# A nanobody against a Rickettsia AsnC/Lrp ligand binding domain-containing protein

The target is a transcription regulator AsnC/Lrp ligand binding domain-containing protein from Rickettsia.

Target sequence: MKKKENEQIYKTAFQGLSYIVIRFKKIDFDIILPFIKKFINLDKSCVHIYTDSFLVNIAIMIPELREKVIPFLKKTKSPYLKEIQALNH

Starting nanobody, numbered sequentially like the target: QVQLVESGGGLVQPGGSLRLSCAASGFTSSIYQMAWFRQAPGKEREGVSWLYEGFGLTTYVDSVKDRFTISRHNANNTVYLQMNMLKPEDTAIYYCAATESDMIKLLARDYDYWGQGTQVTVSS

Predicted structure:
């Protein structure tokens, strides 16, 4: 697939997952974990942005998953890391 | 350009209610996300309630769930935040915000348009 088409597919997938997170405030982290690990290792800055946005939405809306998300935000060097860590207070 | 003007803040006793309004002008049909944020003295601005018009989806932080309701009136391009069962910890400047992103955005840094803020004070 061309680079731009791959970007749109990743964006759409993480948008859909984010809808589930904010609609239901629940997600099975064990089910999504393989997808997070796969996409976090892709050498594309746009993929990191969509993965980070999804992880941030989990951390905000599902506090019990926040500690599971933080290591991935550290690995991606997410610009949102400090804001998400502040929520633990 | 989009302009957002908040109103409806004030002083209220614990347990009381207020309704905030956010009048939008310069609005285009491409704005997908509107939200209310608040900033208490000495604290960071935090999200309170979000409205995703393209999907008919609303959500809230847990601390205001079942007390606050976000809604929109299409006829006058106004977004409302009905705040019930107010507590002293709800004391803050409340801001209406909007973004044209097609990604779900929950943090203040990702919102492009901001109102001036309206003060809500819940005195004990």

All structures and changes in binding described here come from computation, not from experiment.

## CDR3 along the target's helices

The first variant, L107Y, replaces a CDR3 leucine that rests against target I60 and Y80. The predicted loss relative to the starting design is large. The variant cannot be placed reliably on the target, so the idea that tyrosine is too bulky or polar here remains a conjecture.

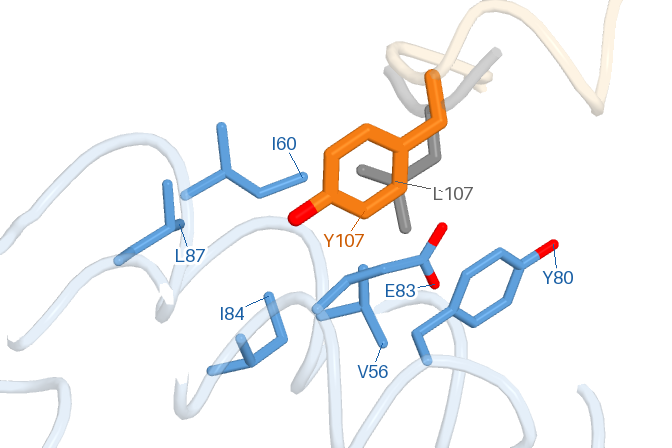
L107Y beside target I60 and Y80, with the old side chain gray, the new one orange and target residues blue. These views use one predicted model apiece and draw its polar contacts as dashes; only those that persist from model to model count as bonds in the text.

L107E puts a carboxylate in place of the same leucine, again facing target I60 and Y80. Predicted affinity decreases sharply, and the binding geometry is once more uncertain. A charge would plausibly be costly to bury against these largely nonpolar side chains.

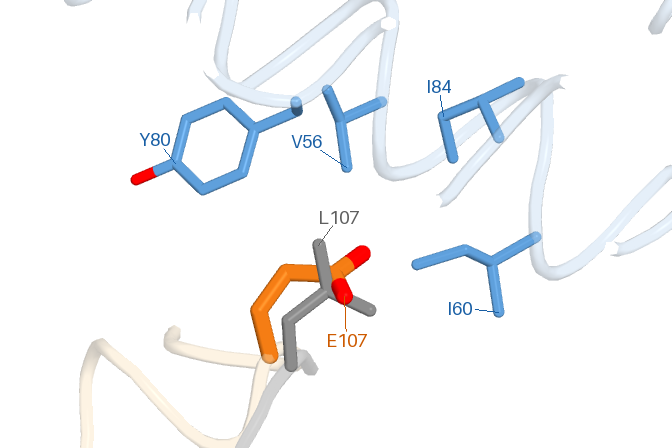
L107E, laid onto the earlier design's pose, near target V56, I60, Y80 and I84.

L107F offers target I60 and Y80 a nonpolar ring instead of the leucine. This variant is predicted to bind more weakly. The phenylalanine keeps those partners and reaches target V56, E83 and I84 as well, which suggests that fit matters more here than the extent of contact.

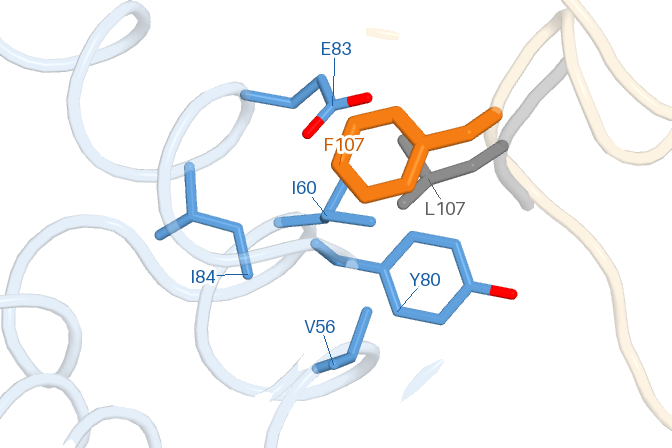
L107F among target V56, I60, Y80, E83 and I84.

One position earlier, L106F enlarges a leucine that lies against target N57, I60 and M61. Predicted affinity is essentially unchanged, and the starting design remains the incumbent. The ring adds target I22, while binder K105 gains a hydrogen bond to target Y80 and binder L107 meets target E83. Binder L57 loses target R23, however, so the changes may offset one another.

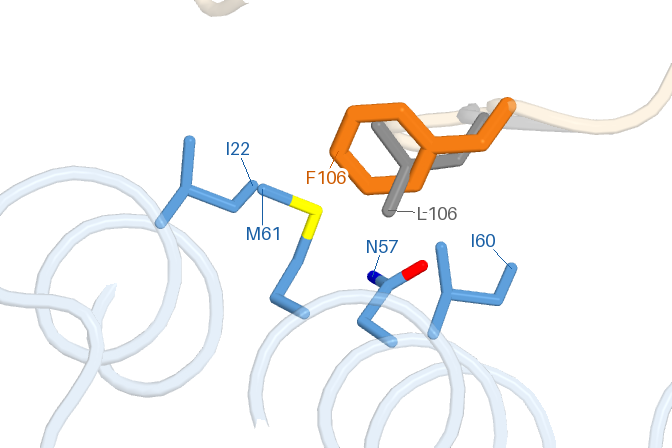
L106F with target I22, N57, I60 and M61.

D102F removes a CDR3 aspartate that forms a salt bridge with target K11 and a backbone hydrogen bond to target Q15. The variant is predicted to bind about as tightly as the incumbent and is not kept. The backbone bond survives, the ring leans on K11 and Q15, and binder I104 also reaches Q15. Packing apparently compensates for the lost charge pair.

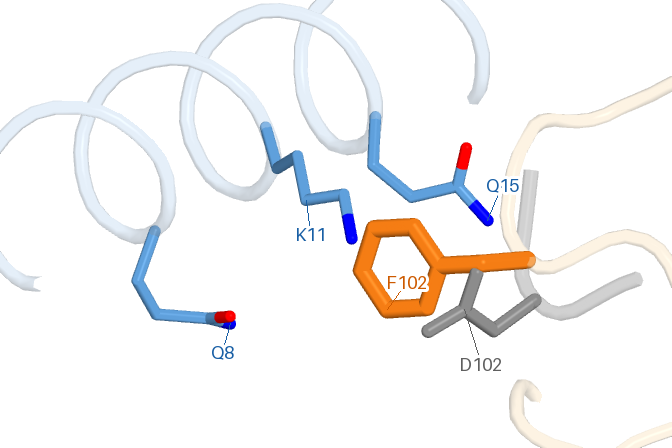
D102F near target Q8, K11 and Q15.

L107N exchanges the leucine at target I60 and Y80 for a polar side chain of similar size. The result is a predicted loss. Asparagine holds on to Y80 but not I60, consistent with a site that needs hydrophobic character as well as a suitable size.

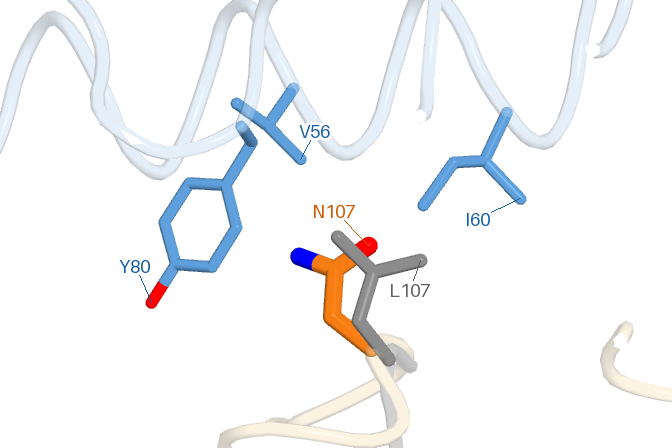
L107N beside target V56, I60 and Y80.

## The two loops around target Y19, I22 and I60

In CDR2, Y52F removes the hydroxyl from a tyrosine that touches target I22. Predicted affinity increases, and the variant becomes the incumbent. The phenylalanine only grazes I22, and binder T59 loses its contact with target M61, so the contacts do not explain the gain. One possibility is that the hydroxyl was shielded from water without finding a partner.

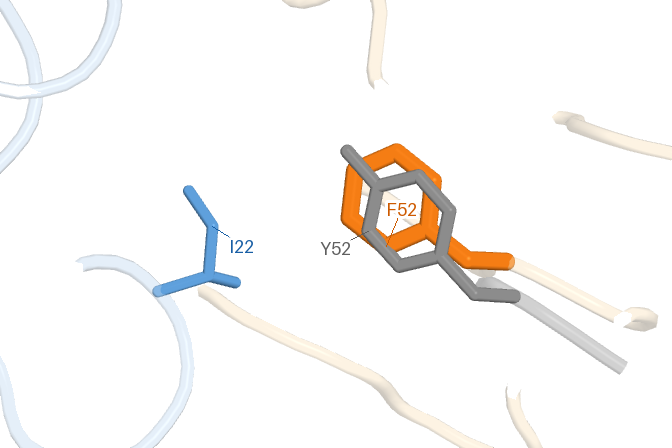
Y52F next to target I22.

L107Y is now applied to the Y52F background, where the leucine contacts target V56, I60 and Y80. It is predicted to bind more weakly than the incumbent. The tyrosine touches I60 and target E83 but gives up V56 and Y80, while binder I104 picks up target Y19. Since every replacement tested at 107 brings a predicted loss, the site probably suits a compact, branched hydrocarbon.

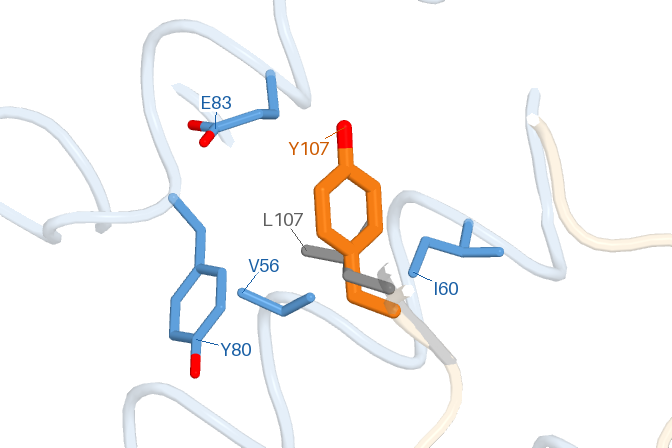
L107Y in the Y52F background, with target V56, I60, Y80 and E83.

I104G deletes a CDR3 side chain that sits against target S18 and I22. The variant is predicted to bind more tightly, making Y52F/I104G the incumbent. The glycine backbone forms a hydrogen bond with target N57, and the backbone of binder D102 forms another with target Y19. Binder F52 settles against Y19 and I22, although binder W50 loses target M61. Removing the branched side chain may let the loop approach more closely or adopt a shape that isoleucine disfavors.

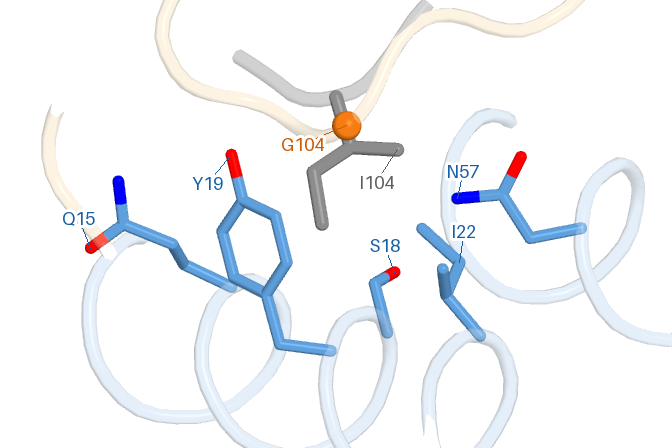
I104G with target Q15, S18, Y19, I22 and N57.

F52H substitutes a smaller, polar ring for the phenylalanine now touching target Y19 and I22. A large predicted loss follows. Histidine retains only Y19, and the backbone hydrogen bond from framework Y60 to target K25 disappears. Taken with Y52F, this suggests that position 52 prefers a ring without polar groups.

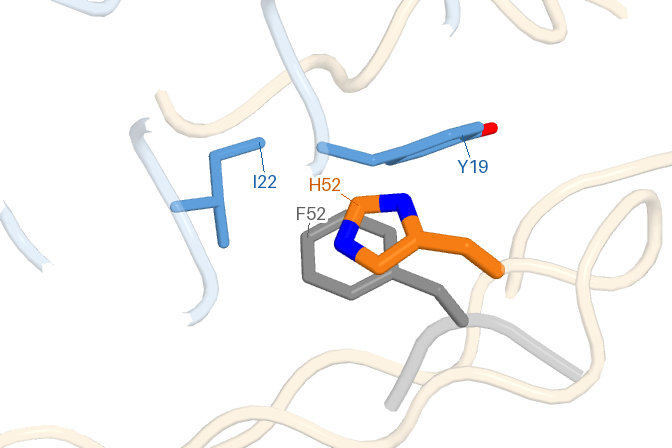
F52H beside target Y19 and I22.

F55W enlarges a CDR2 ring whose sole partner is target Y19. This brings a predicted gain, and Y52F/F55W/I104G takes over as the incumbent. The tryptophan extends across target Q15, S18 and Y19, while binder F52 and the backbone of binder D102 lose their contacts with Y19. Broader coverage of this helix face probably outweighs those losses.

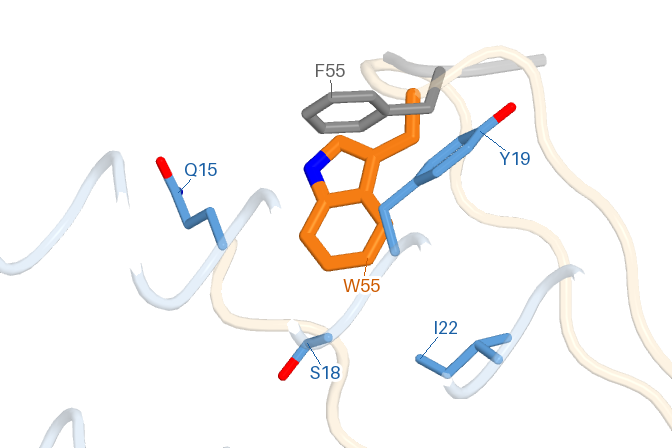
F55W with target Q15, S18, Y19 and I22.

## Contacts near target Y50, E83 and R23

M103H replaces a CDR3 methionine that, in the incumbent, reaches target K11, Q15, Y50 and S53. The variant is predicted to bind much more weakly. Histidine merely brushes Q15, and that target residue also loses its contact with binder W55 and its bond to the backbone of binder D102. Binder W50, W55 and L107 gain contacts elsewhere, evidently without compensating. A rigid, polar ring seems unable to follow the surface as methionine does.

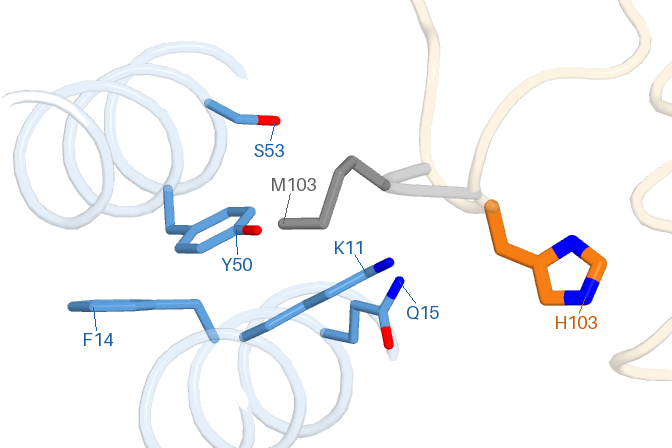
M103H among target K11, F14, Q15, Y50 and S53.

R109N shortens a CDR3 arginine that forms a salt bridge with target E83, donates a hydrogen bond to the backbone of target P79, and lies along E83 and target Y80. Predicted affinity decreases. Only a hydrogen bond to E83 remains, presumably because asparagine has neither the reach nor the charge of arginine.

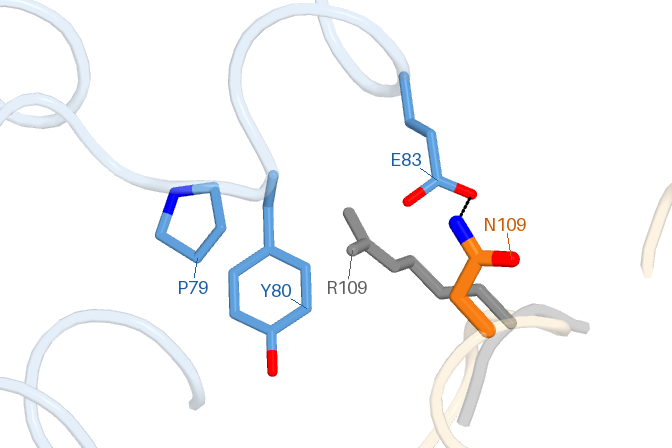
R109N with target P79, Y80 and E83.

R109H presents an imidazole to the arginine's partners, target P79, Y80 and E83. This too gives a predicted loss. Histidine touches Y80 and hydrogen bonds to E83, and binder M103 gains target F14. Both replacements at 109 lack the salt bridge and the bond to P79, which makes those interactions the likely source of arginine's advantage.

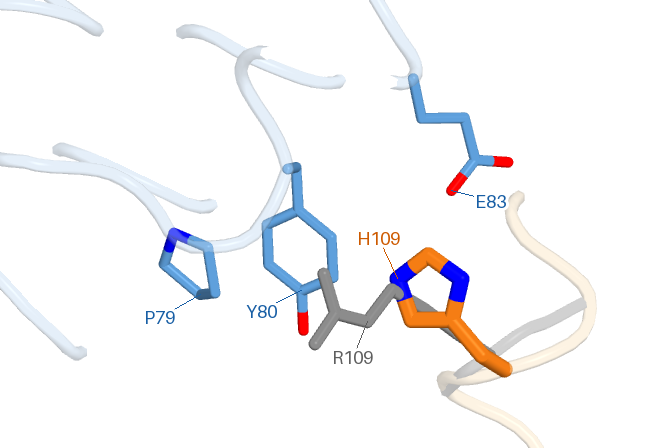
R109H beside target P79, Y80 and E83.

L57G strips away a CDR2 leucine that spans target Y19, I22 and R23. The variant is predicted to bind more weakly. Glycine makes no lasting contact with the target, binder W55 loses target S18, and binder D102 loses a hydrogen bond to target Q15. Binder F52 regains Y19, and binder T59 bonds to the I22 backbone and touches target M61, but these additions apparently cannot replace the leucine. Unlike G104, this glycine supplies no backbone bond of its own.

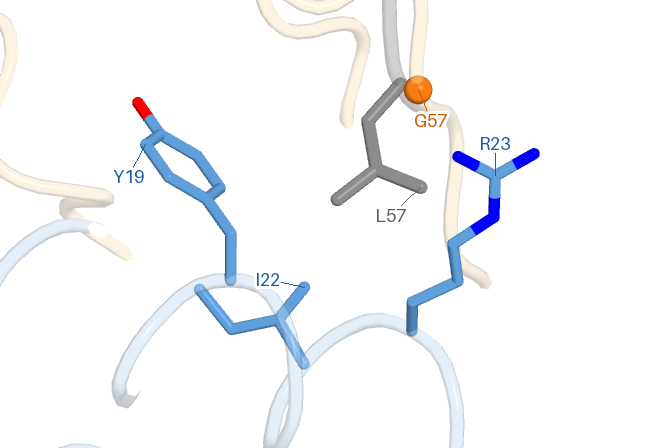
L57G near target Y19, I22 and R23.

M103N places a short amide where the methionine contacts target K11, Q15, Y50 and S53. Predicted affinity decreases. Asparagine keeps only Y50, although binder W50 gains target M61 and binder W55 gains target I22. With M103H, this points to a need for a long, flexible, nonpolar side chain.

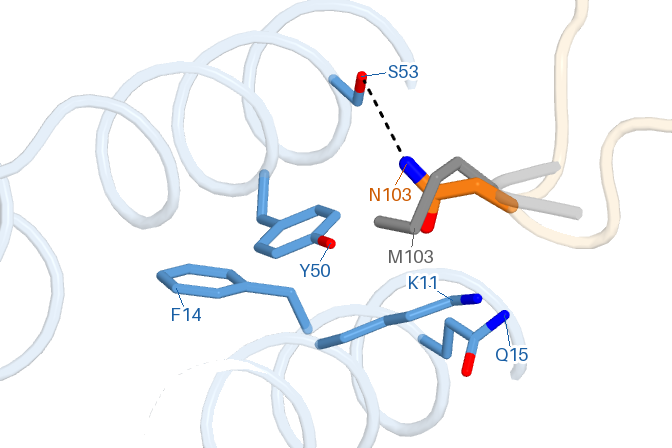
M103N with target K11, F14, Q15, Y50 and S53.

## What the target wants from a binder

The best design overall is Y52F/F55W/I104G. It is predicted to bind much more tightly than the starting nanobody, and its interface is modelled with confidence.

Final sequence: QVQLVESGGGLVQPGGSLRLSCAASGFTSSIYQMAWFRQAPGKEREGVSWLFEGWGLTTYVDSVKDRFTISRHNANNTVYLQMNMLKPEDTAIYYCAATESDMGKLLARDYDYWGQGTQVTVSS

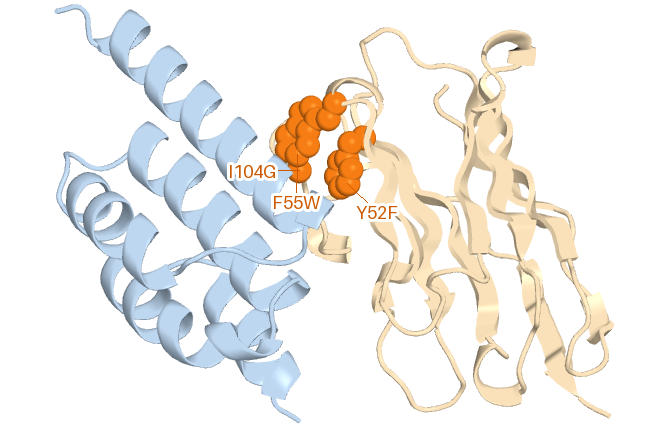
The final complex, with the target pale blue, the binder pale orange and side chains that differ from the start as orange spheres.

In CDR2, the predictions favor hydrophobic coverage of the target helix running from Q15 to R23: phenylalanine at 52 beside I22, tryptophan at 55 across Q15, S18 and Y19, and leucine at 57 against Y19, I22 and R23. Nearby, binder T59 touches target I22, and framework Y60 and D62 hold target K25 through a backbone hydrogen bond and a salt bridge, although these positions were not varied.

In CDR3, they favor flexible methionine at 103 near target Y50, glycine at 104 with its backbone bonded to target N57, and leucine at 107 against target I60 and Y80. Arginine at 109 provides the reach and charge to engage target P79 and E83, beside the untested hydrogen bond from binder D110 to Y80. Binder D102 and L106 appear more tolerant, since each accepts phenylalanine in the starting design with little predicted change.

The predictions disfavor polar rings at 52, shorter polar side chains at 103 and 109, removal of the leucine side chain at 57, and aromatic, polar or acidic replacements at 107.